The target is the baseplate structural protein Gp10 C-terminal domain-containing protein from Parasutterella, possibly a single domain of it.

Target sequence: MTEQKDLKELIREVLLAVHPVGSLFFTSDDRNPDVILFGGGYSKWKRIEGRFIYGASENRPIGQTGGEESHTLTLQEMPTHNHKGIYWSYENEGGWQVDLNVGTIGYGLSWQGLGGSTTGGGGAGDPNKDLQTASTGGSQAHNNLPPFAVYAIWERIE

Starting minibinder sequence: MDFDTIDELFDEGLEKYEDSENGKKVKKILKKIKKLAANPGVAAEVVTKILVKAERKLDEIEDFDKAIDAILDILDEAEEEAEKAS

Predicted starting complex, target first:
Amino acid sequence: MTEQKDLKELIREVLLAVHPVGSLFFTSDDRNPDVILFGGGYSKWKRIEGRFIYGASENRPIGQTGGEESHTLTLQEMPTHNHKGIYWSYENEGGWQVDLNVGTIGYGLSWQGLGGSTTGGGGAGDPNKDLQTASTGGSQAHNNLPPFAVYAIWERIE
Amino acid sequence: MDFDTIDELFDEGLEKYEDSENGKKVKKILKKIKKLAANPGVAAEVVTKILVKAERKLDEIEDFDKAIDAILDILDEAEEEAEKAS
């Protein structure tokens, strides 16, 4: 009985060394790997949930987590850009010029904001006045997940 | 697989059963287990399945000598299957 118990213990220790602490286990089975592999009572595993596995590197040490399943762009993430605006010159200074580098001009443009004339006082037709097109975009998060298939992922901890 | 730990367990087992009545058969079991675990053509899951079967024989068969013979049969079959696949 002692020899039999000793051999059983030795085989059990070899089994655990086949799947050492820190091993990952991927399965379509809902059961804990301790049950699947060993029949229960041998090891402890933690489930890794809602994450992809990413290879460690100097800048991404083991245990680091991160990323987002969806993302809302910030202003800092947009490429720097501008648009030619609509501006008016005074008619008595050589005519009118409109430069529409953008699509639909926003509703609500009025003469009140476009300035006066050199002979009448009031605001000048400053080509840098803040004329804005209509806004577009809804500022909603976009999907950040590739096509994926879901399996259980476990890590042996004991 | 942690092969360093497996090698240590193998050496511990050989020493423990050196003077045992069934020592020759146990040493043969340990050598077959080590060979199976070290075989690159055999997946860790297959090794695990075989070793679980062997470990369970020690629960199912009360007579140690008969349990050892059953374990040797399991390991011999696994060795045969591994050689066919190579």

All structures and binding effects described here are computed predictions, not experimental findings.

With the starting design as the reference, what does L9S/K16E in the binder's first helix do?

Result: The modelled interface is about as good as before, and the reference stays. Binder Leu9 lay against target Leu10, Glu13 and Val14, whereas serine only hydrogen-bonds to Glu13. Glu16 puts a negative charge beside target Asp6. The binder shifts, bringing its Ile6 and Phe10 onto target Val14, which may offset the losses.

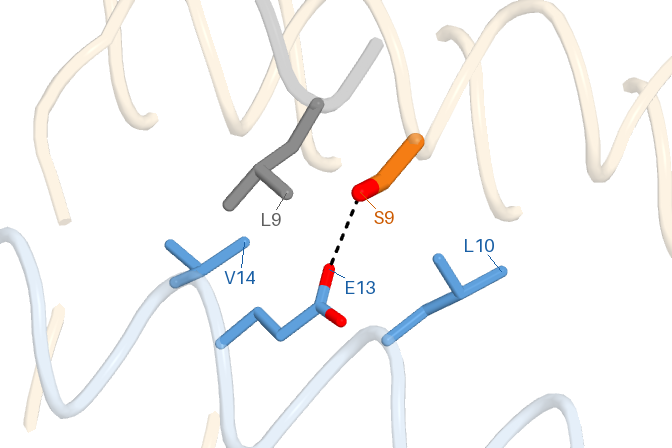
L9S near target Leu10, Glu13 and Val14, with the old side chain gray, the new one orange and target residues blue. In every panel, a dashed line is a polar contact in that particular model; a bond that most other predictions lack is treated as absent in the text.

How does a candidate fare with S20A/L51E, in a loop and the third helix?

Result: The predicted effect is strongly negative, and the candidate is dropped. It cannot be placed reliably on the target. Alanine lacks the hydroxyl that bonded binder Ser20 to target Glu3, and glutamate brings charge where Leu51 touched nonpolar target Leu15. Either could be responsible.

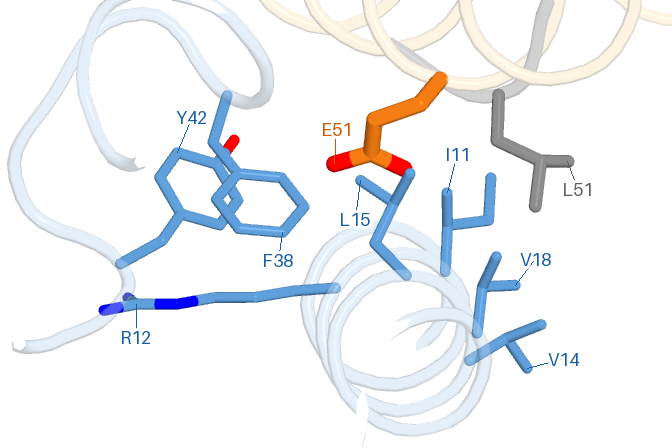
L51E laid onto the earlier design's pose, near target Ile11, Val14, Leu15 and Val18.

What follows from F10L/V47M, in the first and third helices?

Result: The modelled interface improves, and this candidate becomes the reference. Binder Leu10 meets target Val14, where phenylalanine had no steady contact, and the longer Met47 rests on target Val18, which valine only grazed. Binder Ile6 also gains both valines, although Lys16 and Tyr17 lose contacts. Better coverage of this nonpolar patch probably contributes, but neither mutation is tested alone.

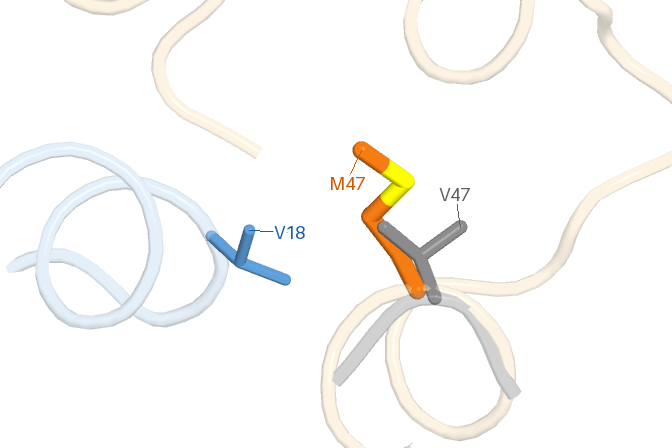
V47M beside target Val18.

What is expected of D2T/A44I/F64H, spread across the N-terminal loop and the third and fourth helices?

Result: The predicted effect is roughly neutral, so the reference is unchanged. Binder Thr2 touches target Val18 but loses aspartate's backbone hydrogen bond to Ala17. Ile44 reaches Val18 more fully than alanine did, while Met47 leaves it. His64 trades contact with target Leu7 for a hydrogen bond to Gln4. Gains and losses appear to cancel.

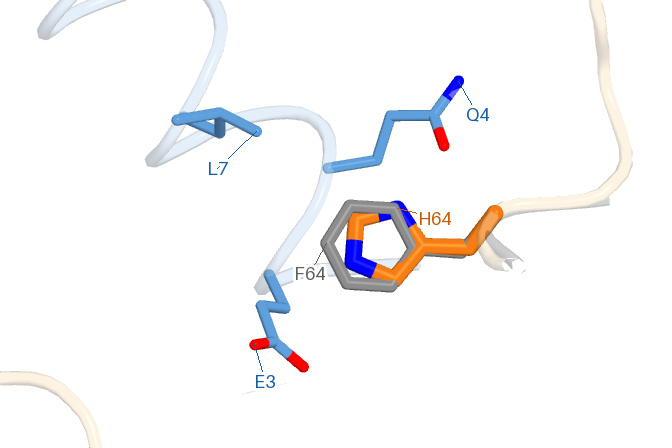
F64H beside target Glu3, Gln4 and Leu7.

What happens when L51Y/E55Y/D59Y lines the third helix with tyrosines?

Result: The modelled interface deteriorates sharply, and the mutations are discarded. Binder Leu51 sat against target Ile11, Val14 and Leu15; in a shifted pose, Tyr51 meets Leu15 and Val18. Glu55 and Asp59 had formed salt bridges with target Arg12 and Lys8, respectively. Their replacements reach toward target Phe38 and its neighbours, but this apparently cannot make up for the lost charge pairing and altered fit.

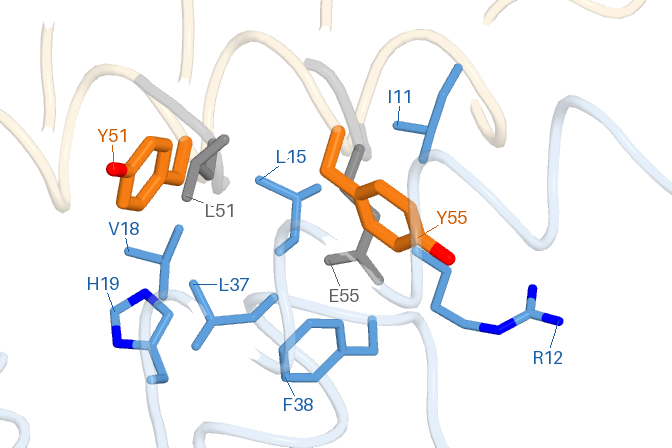
E55Y and L51Y, with the old binder laid onto the new pose, near target Ile11, Arg12, Leu15, Val18 and Phe38.

What does F64H do on its own?

Result: It is expected to make little difference and is not kept. Like phenylalanine, binder His64 lies against target Glu3 and Gln4. The smaller, polar ring loses Leu7 but hydrogen-bonds to Gln4, seemingly an even exchange.

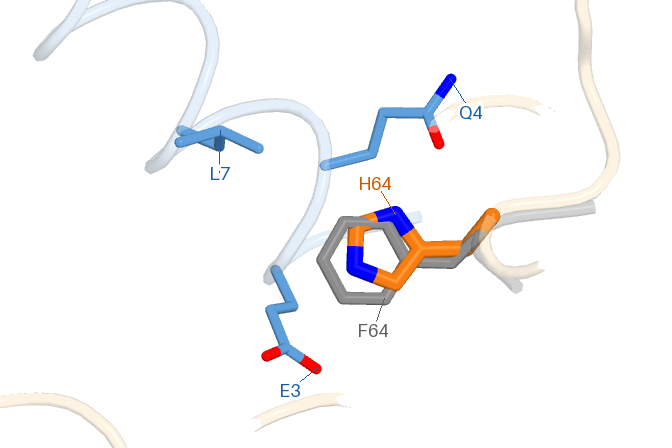
F64H with target Glu3, Gln4 and Leu7.

How does A44M/L58K, toward opposite ends of the third helix, compare with the reference?

Result: The pair is expected to hurt badly and is set aside. No dependable binding pose emerges. Binder Ala44 only brushed target Val18 and His19, while Leu58 nestled against Gln4, Leu7 and Lys8. A positive charge near target Lys8 is a plausible cause, though the added bulk of Met44 cannot be excluded.

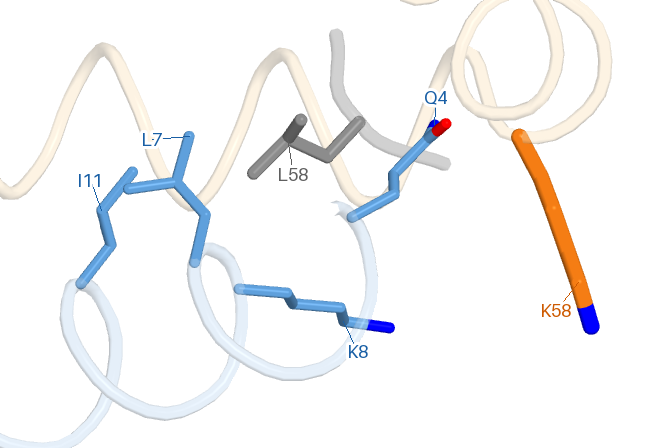
L58K laid onto the earlier design's pose, near target Gln4, Leu7, Lys8 and Ile11.

What is the effect of T5Y, early in the first helix?

Result: The modelled interface holds about level, and the reference stands. Binder Tyr5 touches target Ala17 just as threonine did, while binder Asp2 loses its nonpolar contact there. The large ring finds no additional partner.

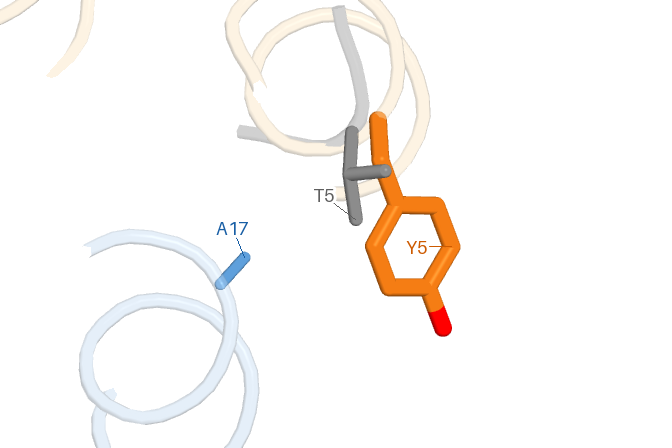
T5Y beside target Ala17.

Where does I6F/L51M, in the first and third helices, leave the design?

Result: The predicted effect is negative, so neither mutation is retained. Binder Ile6 spanned target Val14, Ala17 and Val18, but phenylalanine keeps only Val14, and binder Asp2 comes away from Ala17 and Pro20. Met51 preserves leucine's partners. The ring may loosen the binder's N-terminal end, although methionine could also fit less well.

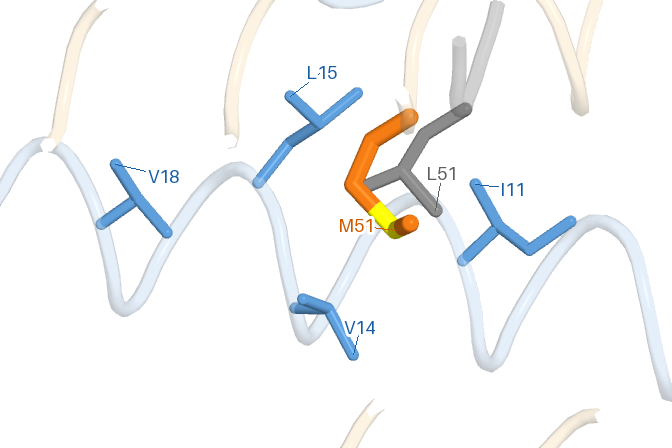
L51M among target Ile11, Val14, Leu15 and Val18.

What does L51Y/L58N in the third helix bring?

Result: A large deterioration is predicted, and the reference remains. The candidate has no trustworthy placement on the target. Tyrosine may be too bulky for binder Leu51's site against target Ile11, Val14 and Leu15, and polar asparagine is a poor substitute for Leu58 beside target Leu7. Their effects cannot be separated.

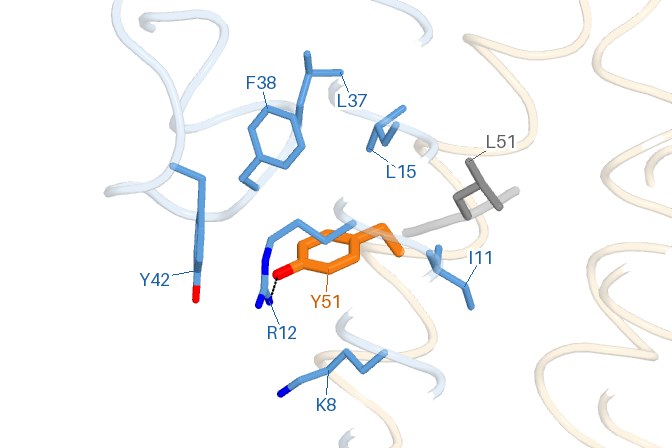
L51Y near target Ile11, Arg12, Leu15 and Phe38.

How does the model respond to E45N, early in the third helix?

Result: This mutation is expected to help, and it enters the reference. Neither glutamate nor asparagine at binder position 45 touches the target steadily, and binder Asp59 even loses its packing against target Lys8. The change removes a negative charge, but the contacts do not explain the gain.

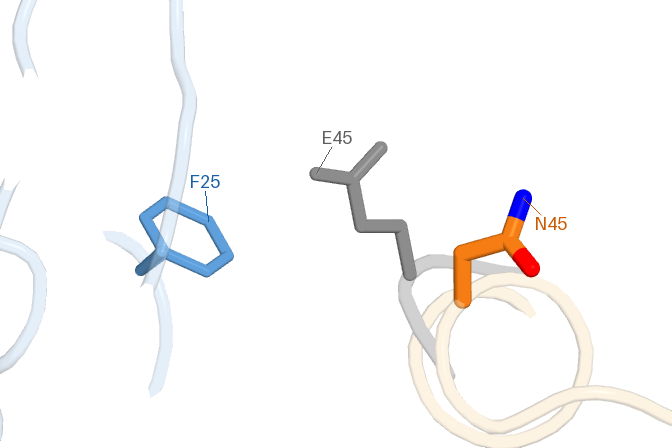
E45N with target Phe25.

What comes of Y17F/A44V/V52Q, which alters the loop after the first helix and two sites in the third?

Result: The modelled interface improves, and all three mutations are carried forward. Binder Tyr17 hydrogen-bonded to the backbone of target Leu7; phenylalanine instead lies along Glu3, Asp6 and Leu7. Val52 scarcely reached the target, whereas glutamine's longer, polar side chain hydrogen-bonds to the backbone of Ile36 and Leu37. Val44 remains peripheral, and binder Met47 loses target Val18. The new contacts at 17 and 52 are plausible contributors, though neither is isolated.

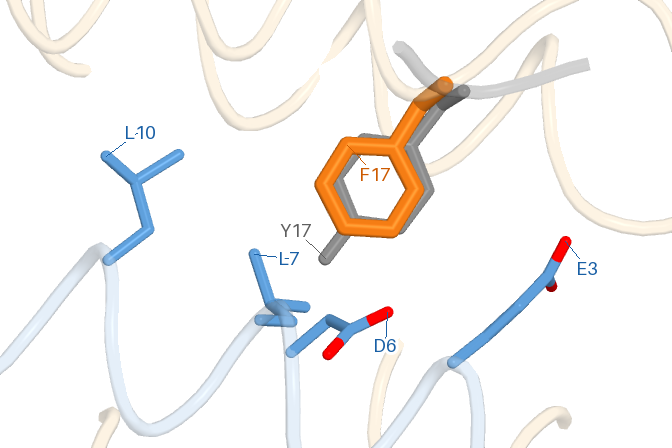
Y17F beside target Glu3, Asp6, Leu7 and Leu10.

What does shortening an acidic side chain in the third helix with E55D do?

Result: Little changes in the prediction, so the reference keeps glutamate. Binder Glu55 leans on target Lys8 and forms a salt bridge with Arg12. Aspartate pairs with both, while binder Asp59 loses its packing against Lys8. Either acid seems to suit this positive patch.

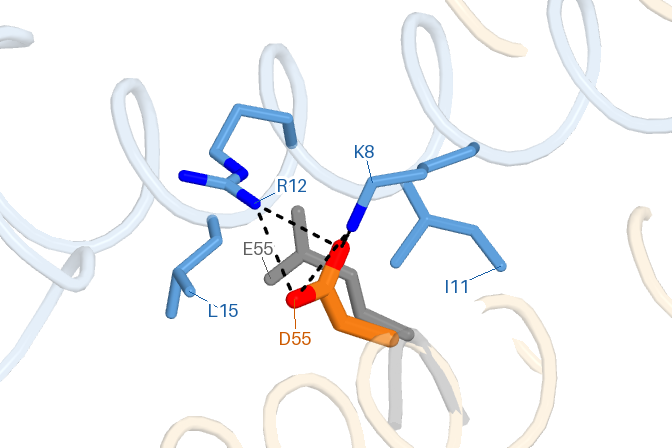
E55D near target Lys8, Ile11, Arg12 and Leu15.

How does F64Q in the fourth helix fare?

Result: The predicted effect is neutral, and the mutation is not adopted. Binder Gln64 gives up phenylalanine's contact with target Leu7 but hydrogen-bonds to Glu3 and the backbone of Gln4. As with histidine, polar bonding appears to compensate.

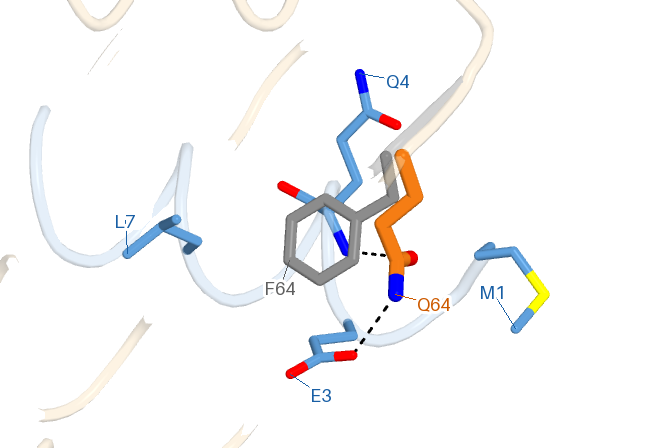
F64Q near target Met1, Glu3, Gln4 and Leu7.

What is the outcome of M1W/L51M, at the N-terminus and in the third helix?

Result: The modelled interface deteriorates, leaving the reference in place. Binder Trp1 still meets target Val18, and Met51 still meets Ile11, Val14 and Leu15. However, binder Ile6 loses target Val18 and binder Leu10 loses Val14. Both candidates containing L51M fall behind, hinting that leucine's branched shape fits better, but each carries another mutation.

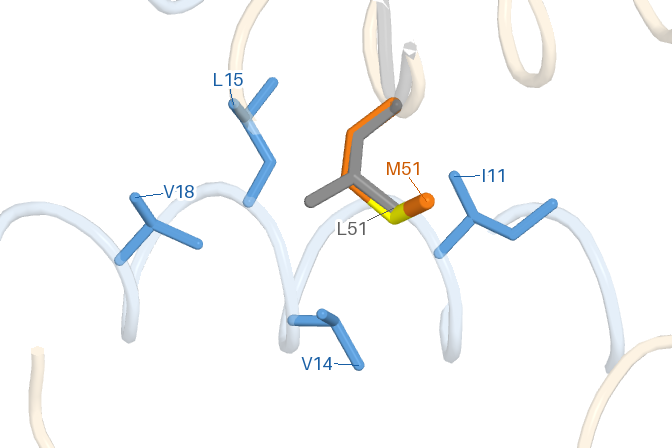
L51M beside target Ile11, Val14, Leu15 and Val18.

What happens with L10T in the first helix?

Result: The mutation is expected neither to help nor to hurt appreciably, and leucine stays. The smaller, more polar threonine loses binder Leu10's contact with target Val14, and binder Ile6 loses Val18. These contacts therefore seem dispensable here, which cautions against crediting Leu10 alone for the earlier gain.

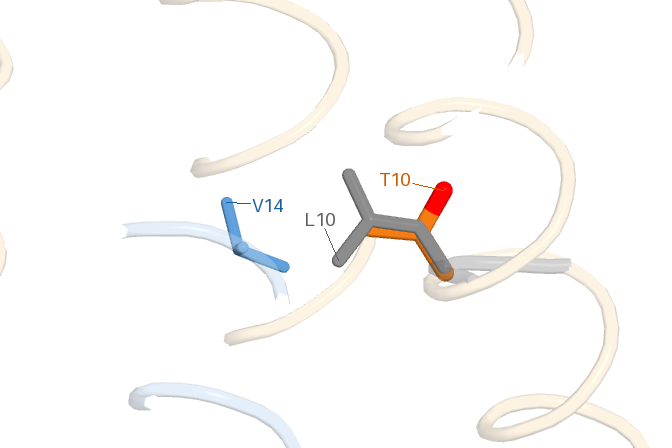
L10T beside target Val14.

What does L9M, also in the first helix, do?

Result: The modelled interface is essentially unchanged in quality, and the reference is retained. Binder Met9 touches target Glu13 and Val14 as leucine did, while binder Asp2 and Thr5 lose packing against Ala17. Together with the serine candidate, this suggests a tolerant position.

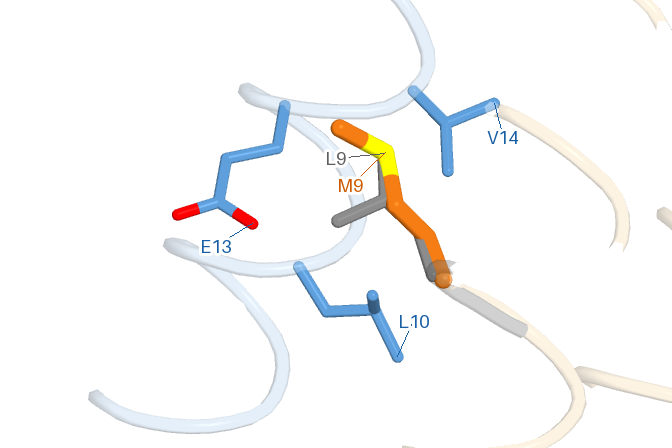
L9M near target Leu10, Glu13 and Val14.

The best design overall carries F10L/Y17F/A44V/E45N/V47M/V52Q. Its interface is modelled with confidence and is predicted to be far better than the starting one.

Final sequence: MDFDTIDELLDEGLEKFEDSENGKKVKKILKKIKKLAANPGVAVNVMTKILQKAERKLDEIEDFDKAIDAILDILDEAEEEAEKAS

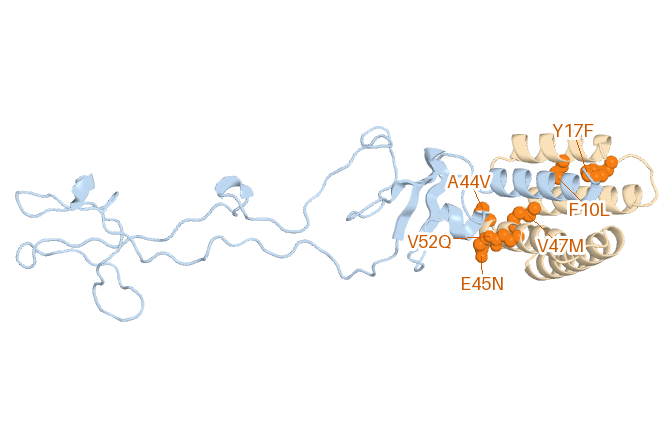
The whole final complex, with the target pale blue, the binder pale orange and side chains that differ from the start as orange spheres.

For this target, the predictions favor a binder that covers the nonpolar helical face formed by Leu7, Ile11, Val14, Leu15 and Val18. They favor leucine at binder positions 51 and 58 and isoleucine at 6. Every candidate replacing one of these falls behind, although each also carries other mutations.

Around that core, the predictions favor acidic residues at binder positions 55 and 59, facing target Arg12 and Lys8, with either acid serving at 55. The best design also places Phe17 along target Glu3, Asp6 and Leu7, uses Gln52 to reach the backbone of Ile36 and Leu37, and keeps a hydrogen bond from Thr48 to target His19. Asparagine is preferred to glutamate at 45 for reasons the contacts leave open. Binder positions 5, 9, 10 and 64 tolerate the alternatives tried.

The predictions argue against charge or aromatic bulk at 51, charged or polar residues at 58, and trading the third helix's salt bridges for tyrosines. More mildly, they disfavor the combinations of methionine at 51 with a large ring at 1 or 6.